# Mutating a minibinder against a Streptomyces cyclic nucleotide-binding domain protein

Target, a cyclic nucleotide-binding domain-containing protein from Streptomyces: MTGWPLLLDTLPQVQRDRLFTLADERDFRAGSTLFDEGGVADRFWLIRSGEVALDVYVPGRRAQVVETLGPRQQLGWSWIFPPYRWHLGARALGPVRTWEFPAAEVRELCMADTELGYELMLRCAALIADRLQATRLRLLDLYTPQGSVPS

Starting design, a 65-residue minibinder: QTFLEAFLKKASKMDDEKATKAVEALFLAYPSSDGPTSDPAYDDFLDFAEKKKNDDLLELLEDFQ

A model of the two together, with the target as the first chain:
């Protein structure tokens, strides 16, 4: 499976502390939208409690959930790729509590502290690999002529 | 210089096995609306792949062209 640990559990404590100086608490009500596909990716979150569904627009269908995230998982990676637009949508399935990070300030911190930036990008890349695989498999299943399972 | 570009340049200079998988994942996720010759990050991906002699990544980059 993945050999990559969760974002903050494996950052050295000094680097984690520096990153968290930029964090604020942010809560979401059940059913609320955290972001829509194509919107400006100007922040990201670490989930403290609750669950978030990631979804993708599929032409001719309702938005399709590709993954559900829970506590200790990072929500949002599109903020590292110019022009910083969300690749997926995100909805709170129940009440969600988060640490919220402003993406521009995090990018500036990472370029000033290049050891932190390197370690954070490695972890974001591992996250991306896992989530792109899940999204790709879901999309392939949806677009096959008879589906991947005859049920 | 973007955060992504800074990472790619630093990774190309380091001897870190984790960086290869990371760079491959970043390339696959990288949005390109203008094609490879107009994408400024493409050169940084190519430079990494050449410096690391990573044939698999070079093949991915060639398909992008």
């Amino acid at each position: 499976m993945t050999g990559w640990p969760l974002l903050l559990d494996t950052l050295p404590q000094v680097q984690r502390d520096r990153l968290f100086t930029l964090a604020d608490e942010r809560d979401f009500r059940a059913g609320s939208t955290l972001f829509d596909e194509g919107g400006v990716a100007d922040r990201f979150w670490l989930i403290r409690s609750g669950e978030v569904a990631l979804d993708v627009y599929v032409p001719g269908r309702r938005a399709q959930v590709v993954e559900t995230l829970g506590p200790r998982q990072q929500l949002g990676w599109s903020w590292i790729f110019p022009p910083y637009r969300w690749h997926l949508g995100a909805r709170a399935l129940g009440p969600v509590r988060t640490w919220e990070f402003p993406a521009a300030e995090v990018r500036e911190l990472c370029m000033a502290d290049t050891e932190l930036g390197y370690e954070l990008m490695l972890r974001c890349a591992a996250l991306i690999a896992d989530r792109l695989q899940a999204t790709r498999l879901r999309l392939l299943d949806l677009y096959t002529p008879q589906g991947s399972v005859p049920s | 210089q973007t955060f992504l570009e800074a990472f790619l340049k630093k990774a190309s200079k380091m001897d870190d096995e984790k960086a290869t998988k990371a760079v491959e994942a970043l390339f696959l996720a990288y949005p390109s609306s203008d094609g490879p010759t107009s994408d400024p990050a493409y050169d940084d991906f190519l430079d990494f792949a050449e410096k690391k002699k990573n044939d698999d990544l070079l093949e991915l980059l060639e398909d992008f062209q």

The site was a largely hydrophobic, helical face of the target, bordered by loop residues W77, F81, P82 and H87. The binder's first helix lay along the target's W79, Y118 and M121, while its second ran past A125 and A129 toward F81. All structures and binding effects described here were computed, and none was measured in a laboratory.

Each step mutated the working design, meaning the best binder so far, and was compared with it.

## Step 1: T to L at position 2, F to H at position 3, A to W at position 19

Predicted affinity fell sharply, and the variant could not be placed reliably on the target. Binder F3 had filled a pocket lined by target W79, I80, R107, C110, G117 and M121, which may suit polar histidine poorly. The other mutations enlarged binder T2, beside target P82, and A19, near target Y118.

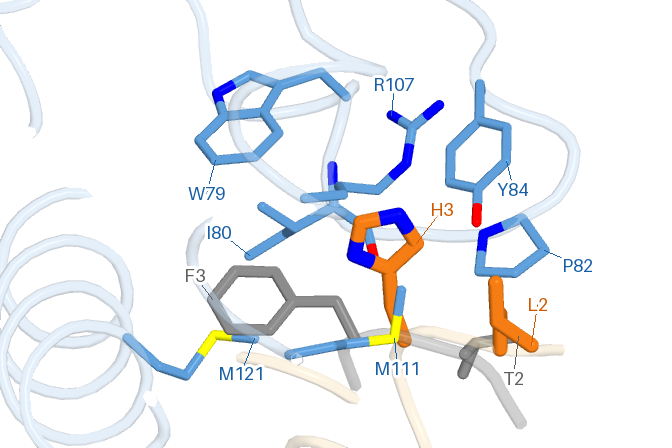
Binder positions 2 (T to L) and 3 (F to H) near target W79, P82 and M121, overlaid on the earlier pose, with old side chains gray, new ones orange and target residues blue. Throughout, dashed lines are the polar contacts of just the one model drawn; the discussion ignores those that don't recur across predictions.

## Step 2: F to L at position 3, A to F at position 19, L to Y at position 28

Predicted binding was weaker. Binder L3 reached target M111 but lost W79 and G117, suggesting that leucine filled the pocket less well than a flat ring. The new aromatics in the second helix only grazed target Y118 and L132, and binder D16 lost its hydrogen bond to Y118.

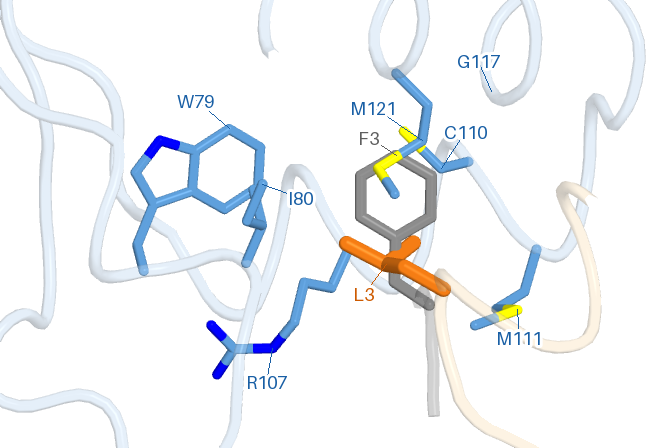
F to L at binder position 3, with target W79, M111 and M121.

## Step 3: T to S at position 2, A to D at position 19

This pair was predicted to destabilize the complex. Lacking threonine's methyl group, binder S2 no longer rested against target P82. Binder D19 hydrogen-bonded to target Y118, but the bond from binder D16 disappeared, so one interaction merely replaced another.

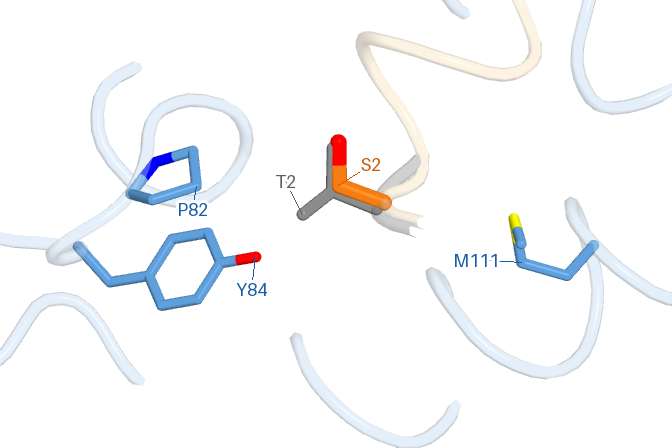
T to S at binder position 2, with target P82, Y84 and M111.

## Step 4: F to S at position 7, K to Y at position 21

Predicted binding was greatly reduced, with no dependable model of the complex. Binder F7, in the first helix, had covered target Y118, M121 and L122, and small, polar serine would probably leave that patch bare. Binder K21 had made no consistent contact.

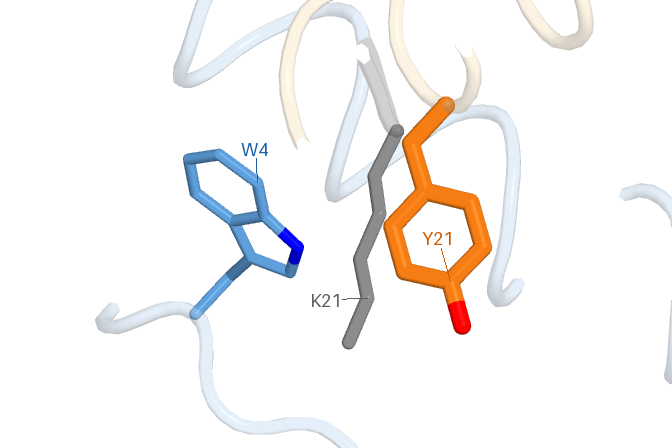
K to Y at binder position 21 near target W4, overlaid on the earlier pose.

## Step 5: A to V at position 11, A to G at position 22, Y to K at position 30

The mutations were predicted to destabilize the complex severely, leaving its arrangement uncertain. Lysine put a charge where binder Y30 had met the ring of target F81. Both alanines had only brushed the target, although glycine at 22 could also have loosened the second helix.

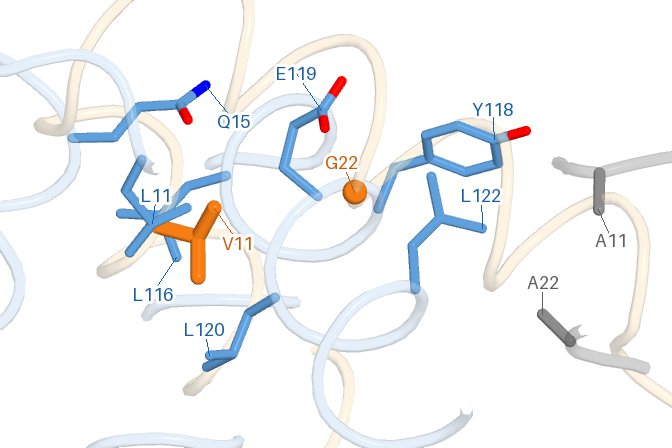
Binder positions 11 (A to V) and 22 (A to G) near target Y118 and L122, overlaid on the earlier pose.

## Step 6: K to Y at position 10, Y to D at position 30

Predicted affinity dropped steeply, and no trustworthy binding mode emerged. Binder K10 had lain along target T114 and Y118, where a rigid ring might fit less easily. Aspartate at 30 was short and charged, an unlikely partner for target F81.

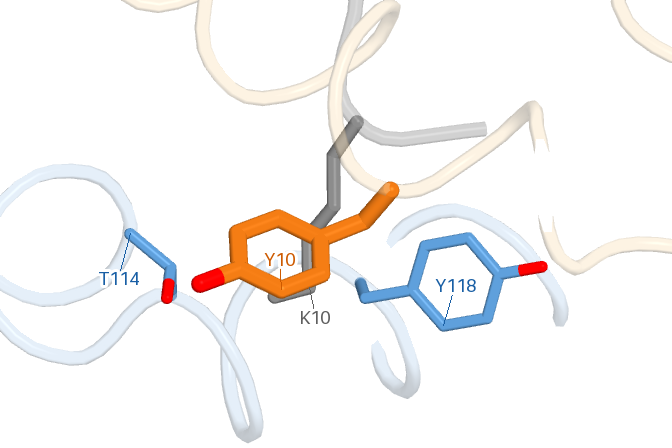
K to Y at binder position 10 near target T114 and Y118, overlaid on the earlier pose.

## Step 7: F to N at position 3, Y to L at position 30

Predicted binding was much weaker, and the binder's position was unresolved. Two aromatic contacts were removed at once. Asparagine offered little nonpolar surface to the target's W79 pocket, and leucine, though hydrophobic, may not have matched tyrosine's fit against target F81.

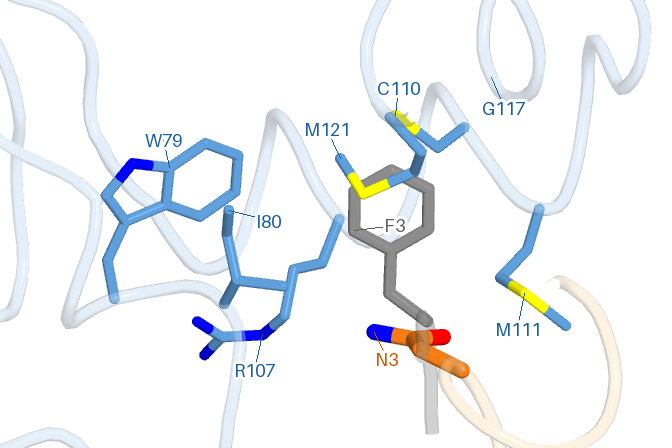
F to N at binder position 3, with target W79, C110 and M121.

## Step 8: K to R at position 10, A to L at position 22, L to I at position 26

A large fall in predicted affinity followed, without a credible bound structure. Binder L26 had nestled among target F81, M121 and A125, a fit that isoleucine's different branching could disturb. Leucine at 22 may have crowded target L122 and A125, whereas arginine preserved the charge at 10.

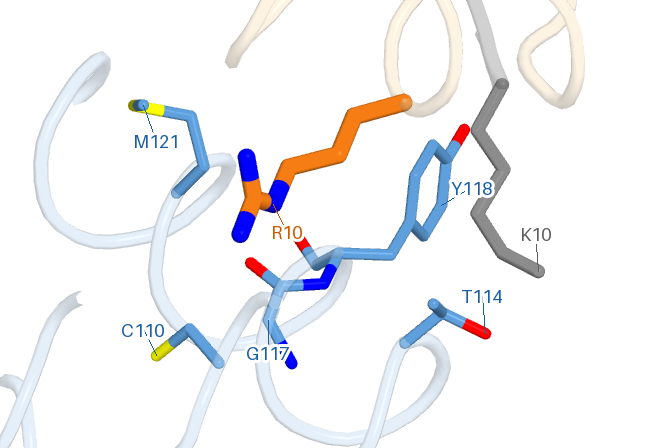
K to R at binder position 10 near target T114 and Y118, overlaid on the earlier pose.

## Step 9: K to E at position 18, A to Y at position 29, P to V at position 31

Predicted binding was essentially unchanged, so the mutations were not kept. Binder E18 leaned on target L122, and binder Y29 retained target W77 and F81 while trading L132 for I128. Binder V31 lacked proline's contact with F81, and binder D16 lost its hydrogen bond. Gains and losses apparently balanced.

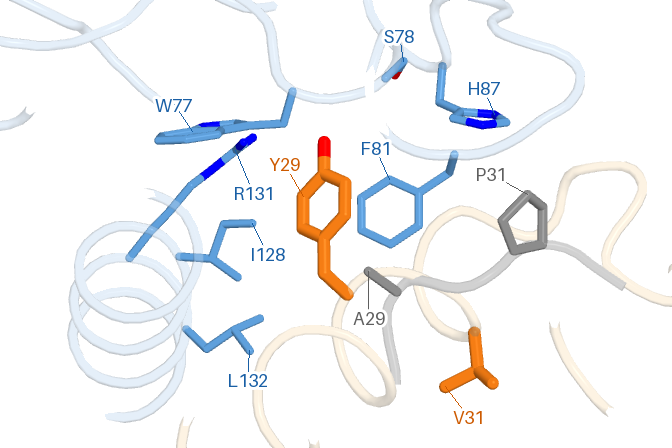
Binder positions 29 (A to Y) and 31 (P to V), with target W77, F81 and I128.

## Step 10: D to K at position 16, A to L at position 25

Predicted binding was sharply reduced, and modelling gave no reliable complex. Lysine removed the loop carboxylate that had accepted a hydrogen bond from target Y118. Binder A25 had sat directly against target A129, perhaps too closely to admit leucine.

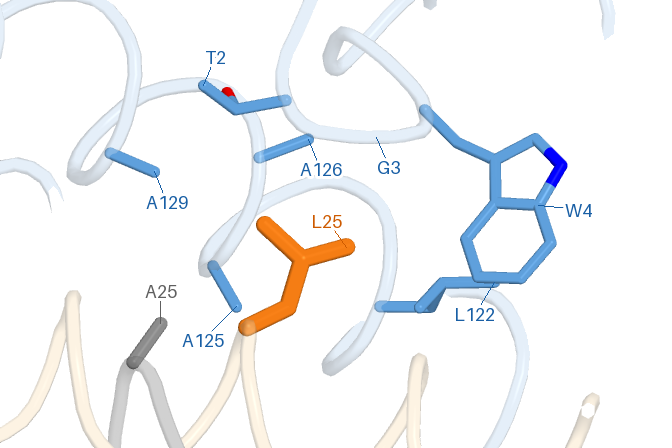
A to L at binder position 25, with target A125, A126 and A129.

## Step 11: F to Y at position 3, K to R at position 10, A to F at position 29

Predicted affinity held about level, and the working design stayed. Binder Y3 occupied the pocket and hydrogen-bonded to the backbone of target G117 and M121. Binder R10 bonded to the target's T114 backbone and formed a salt bridge with E115, while binder F29 added target I128. Binder L4 lost target F81, and the extra polar bonds may only have repaid the cost of shedding water.

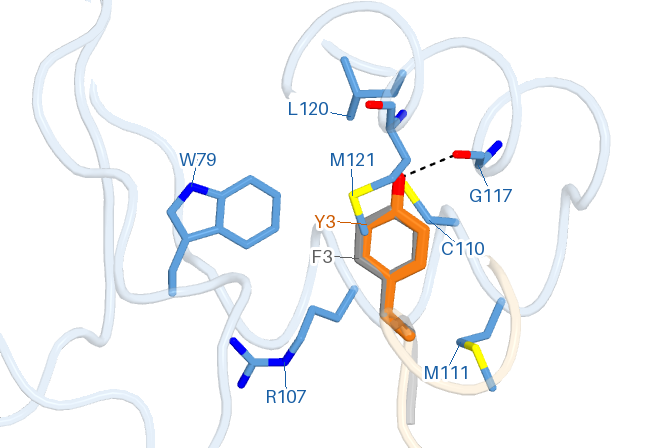
F to Y at binder position 3, with target W79, G117 and M121.

## Step 12: Q to L at position 1, F to Y at position 7

Predicted binding became far weaker, with no convincing placement of the binder. The terminal Q1 had only skimmed target M111. Tyrosine kept the ring at 7, but may have buried an unpaired hydroxyl among target Y118, M121 and L122.

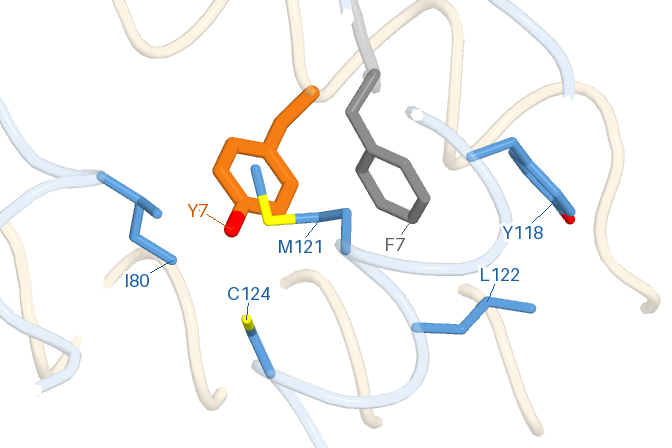
F to Y at binder position 7 near target Y118, M121 and L122, overlaid on the earlier pose.

## Step 13: Q to M at position 1, F to Y at position 3, L to H at position 26

This combination was predicted to destabilize the complex greatly, and its geometry was uncertain. Binder Y3 had been accommodated in step 11, and position 1 was peripheral. That cast suspicion on binder H26, a polar ring facing hydrophobic target F81 and M121.

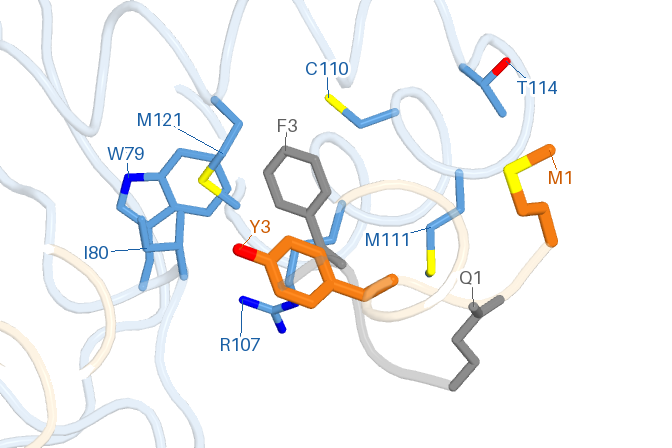
Binder positions 1 (Q to M) and 3 (F to Y) near target W79 and M111, overlaid on the earlier pose.

## Step 14: L to Y at position 4, Y to F at position 30, P to V at position 31

Predicted affinity fell. Binder Y4 kept target F81 and added P82, but binder F30 scarcely reached F81 and V31 made no lasting contact. Binder T2 and F3 also lost target P82 and I80, respectively. Thinner coverage of this target loop may explain the decline.

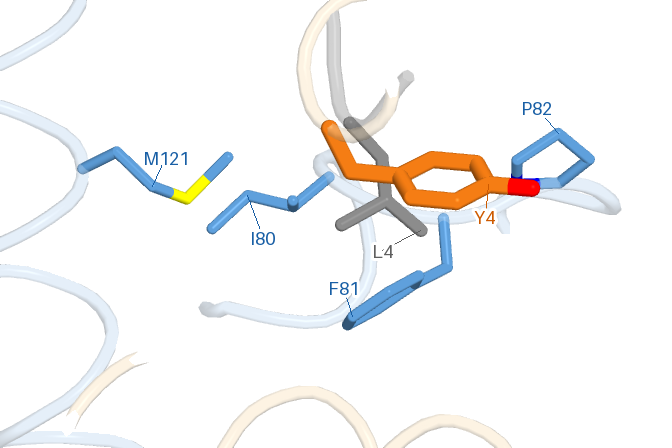
L to Y at binder position 4, with target F81 and P82.

## Step 15: A to Q at position 11, A to F at position 19, L to I at position 28

Predicted binding was greatly reduced, and no bound arrangement was dependable. The original residues had only grazed target Y118, L122 and L132, so their contacts did not explain the loss. Larger side chains at 11 and 19 might have disturbed the binder's own fold.

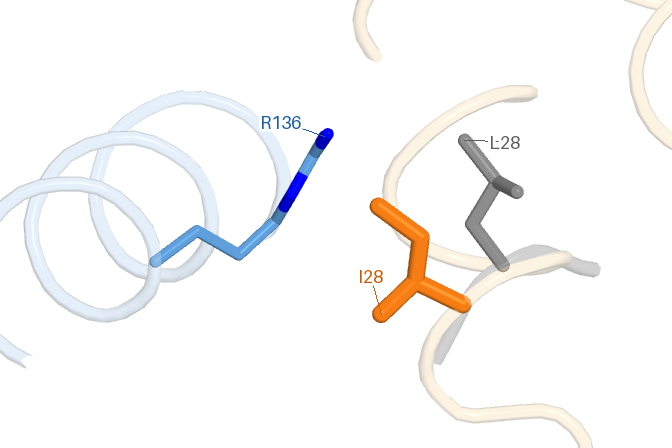
L to I at binder position 28, with target R136.

## Step 16: P to V at position 31, S to I at position 33

Predicted binding was stronger, and this variant became the working design. At the end of the second helix, binder S33 had made no steady contact, whereas I33 lay against target W77, F81 and H87, rings well suited to a nonpolar side chain. Binder V31 again gave up F81 and had brought no gain in steps 9 or 14. The new packing was a plausible explanation, though I33 was never tested alone.

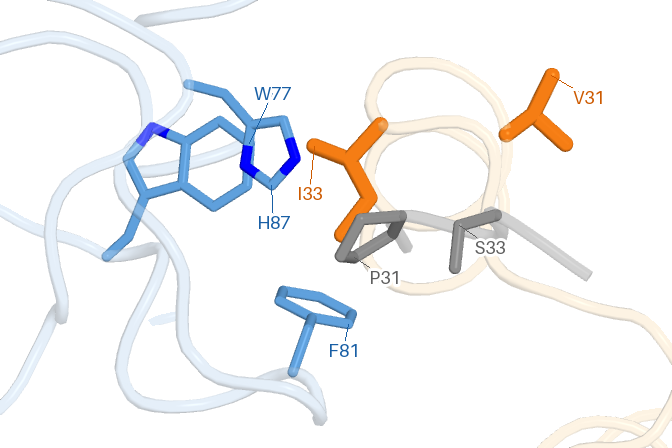
Binder positions 31 (P to V) and 33 (S to I) with target W77, F81 and H87, the old binder overlaid on the new pose.

## Step 17: M to K at position 14, K to R at position 18, P to E at position 36

Predicted affinity rose, and all three mutations joined V31 and I33 in the working design. Binder K18 had only brushed target L122, but R18 lay along it and formed a salt bridge with target E119. Binder K14 kept methionine's contact with target Y118, and position 36 stayed out of the interface. The charge pairing may have helped, but the individual effects were not separated.

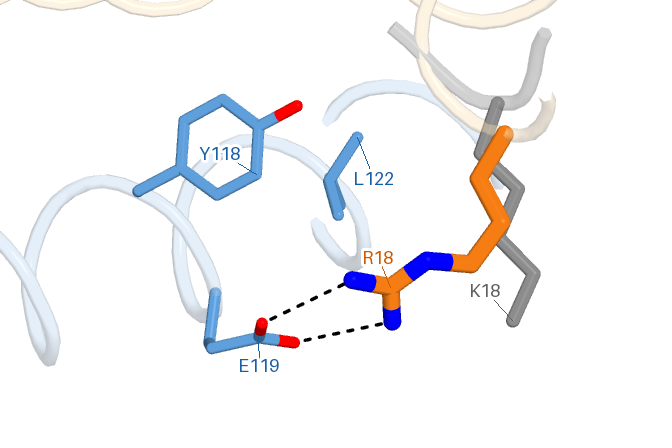
K to R at binder position 18, with target Y118, E119 and L122.

## The final design

The step 17 variant was the best overall, with a confidently modelled interface and stronger predicted binding than the start.

Final sequence: QTFLEAFLKKASKKDDERATKAVEALFLAYVSIDGETSDPAYDDFLDFAEKKKNDDLLELLEDFQ

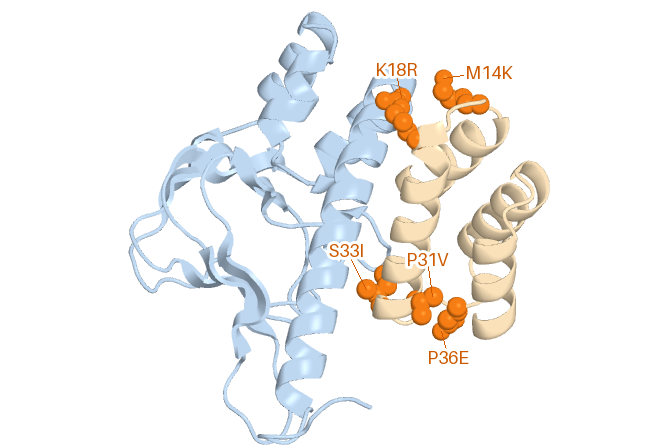
The final complex, with the target pale blue, the binder pale orange and side chains that differ from the start as orange spheres.

## What this target wants from a binder

The predictions favored a hydrophobic core on the binder: an aromatic ring at 3 for the target's W79 pocket, F7 over target Y118, M121 and L122, and L26 and Y30 against target F81. Nonpolar I33 extended this surface to target W77 and H87. Position 29 accommodated larger rings without a predicted gain.

Around that core, the favored design used charged residues with nearby partners. Binder K10 paired with target E115, R18 with E119, and D16 with the hydroxyl of Y118.

The predictions argued against replacing the core residues with small or polar ones, with tyrosine at 3 a tolerated exception. Even conservative swaps at 7, 26 and 30 accompanied weaker predicted binding, as did every replacement of the alanines at 11, 19, 22 and 25. Because mutations always came in combination, these preferences remain inferences.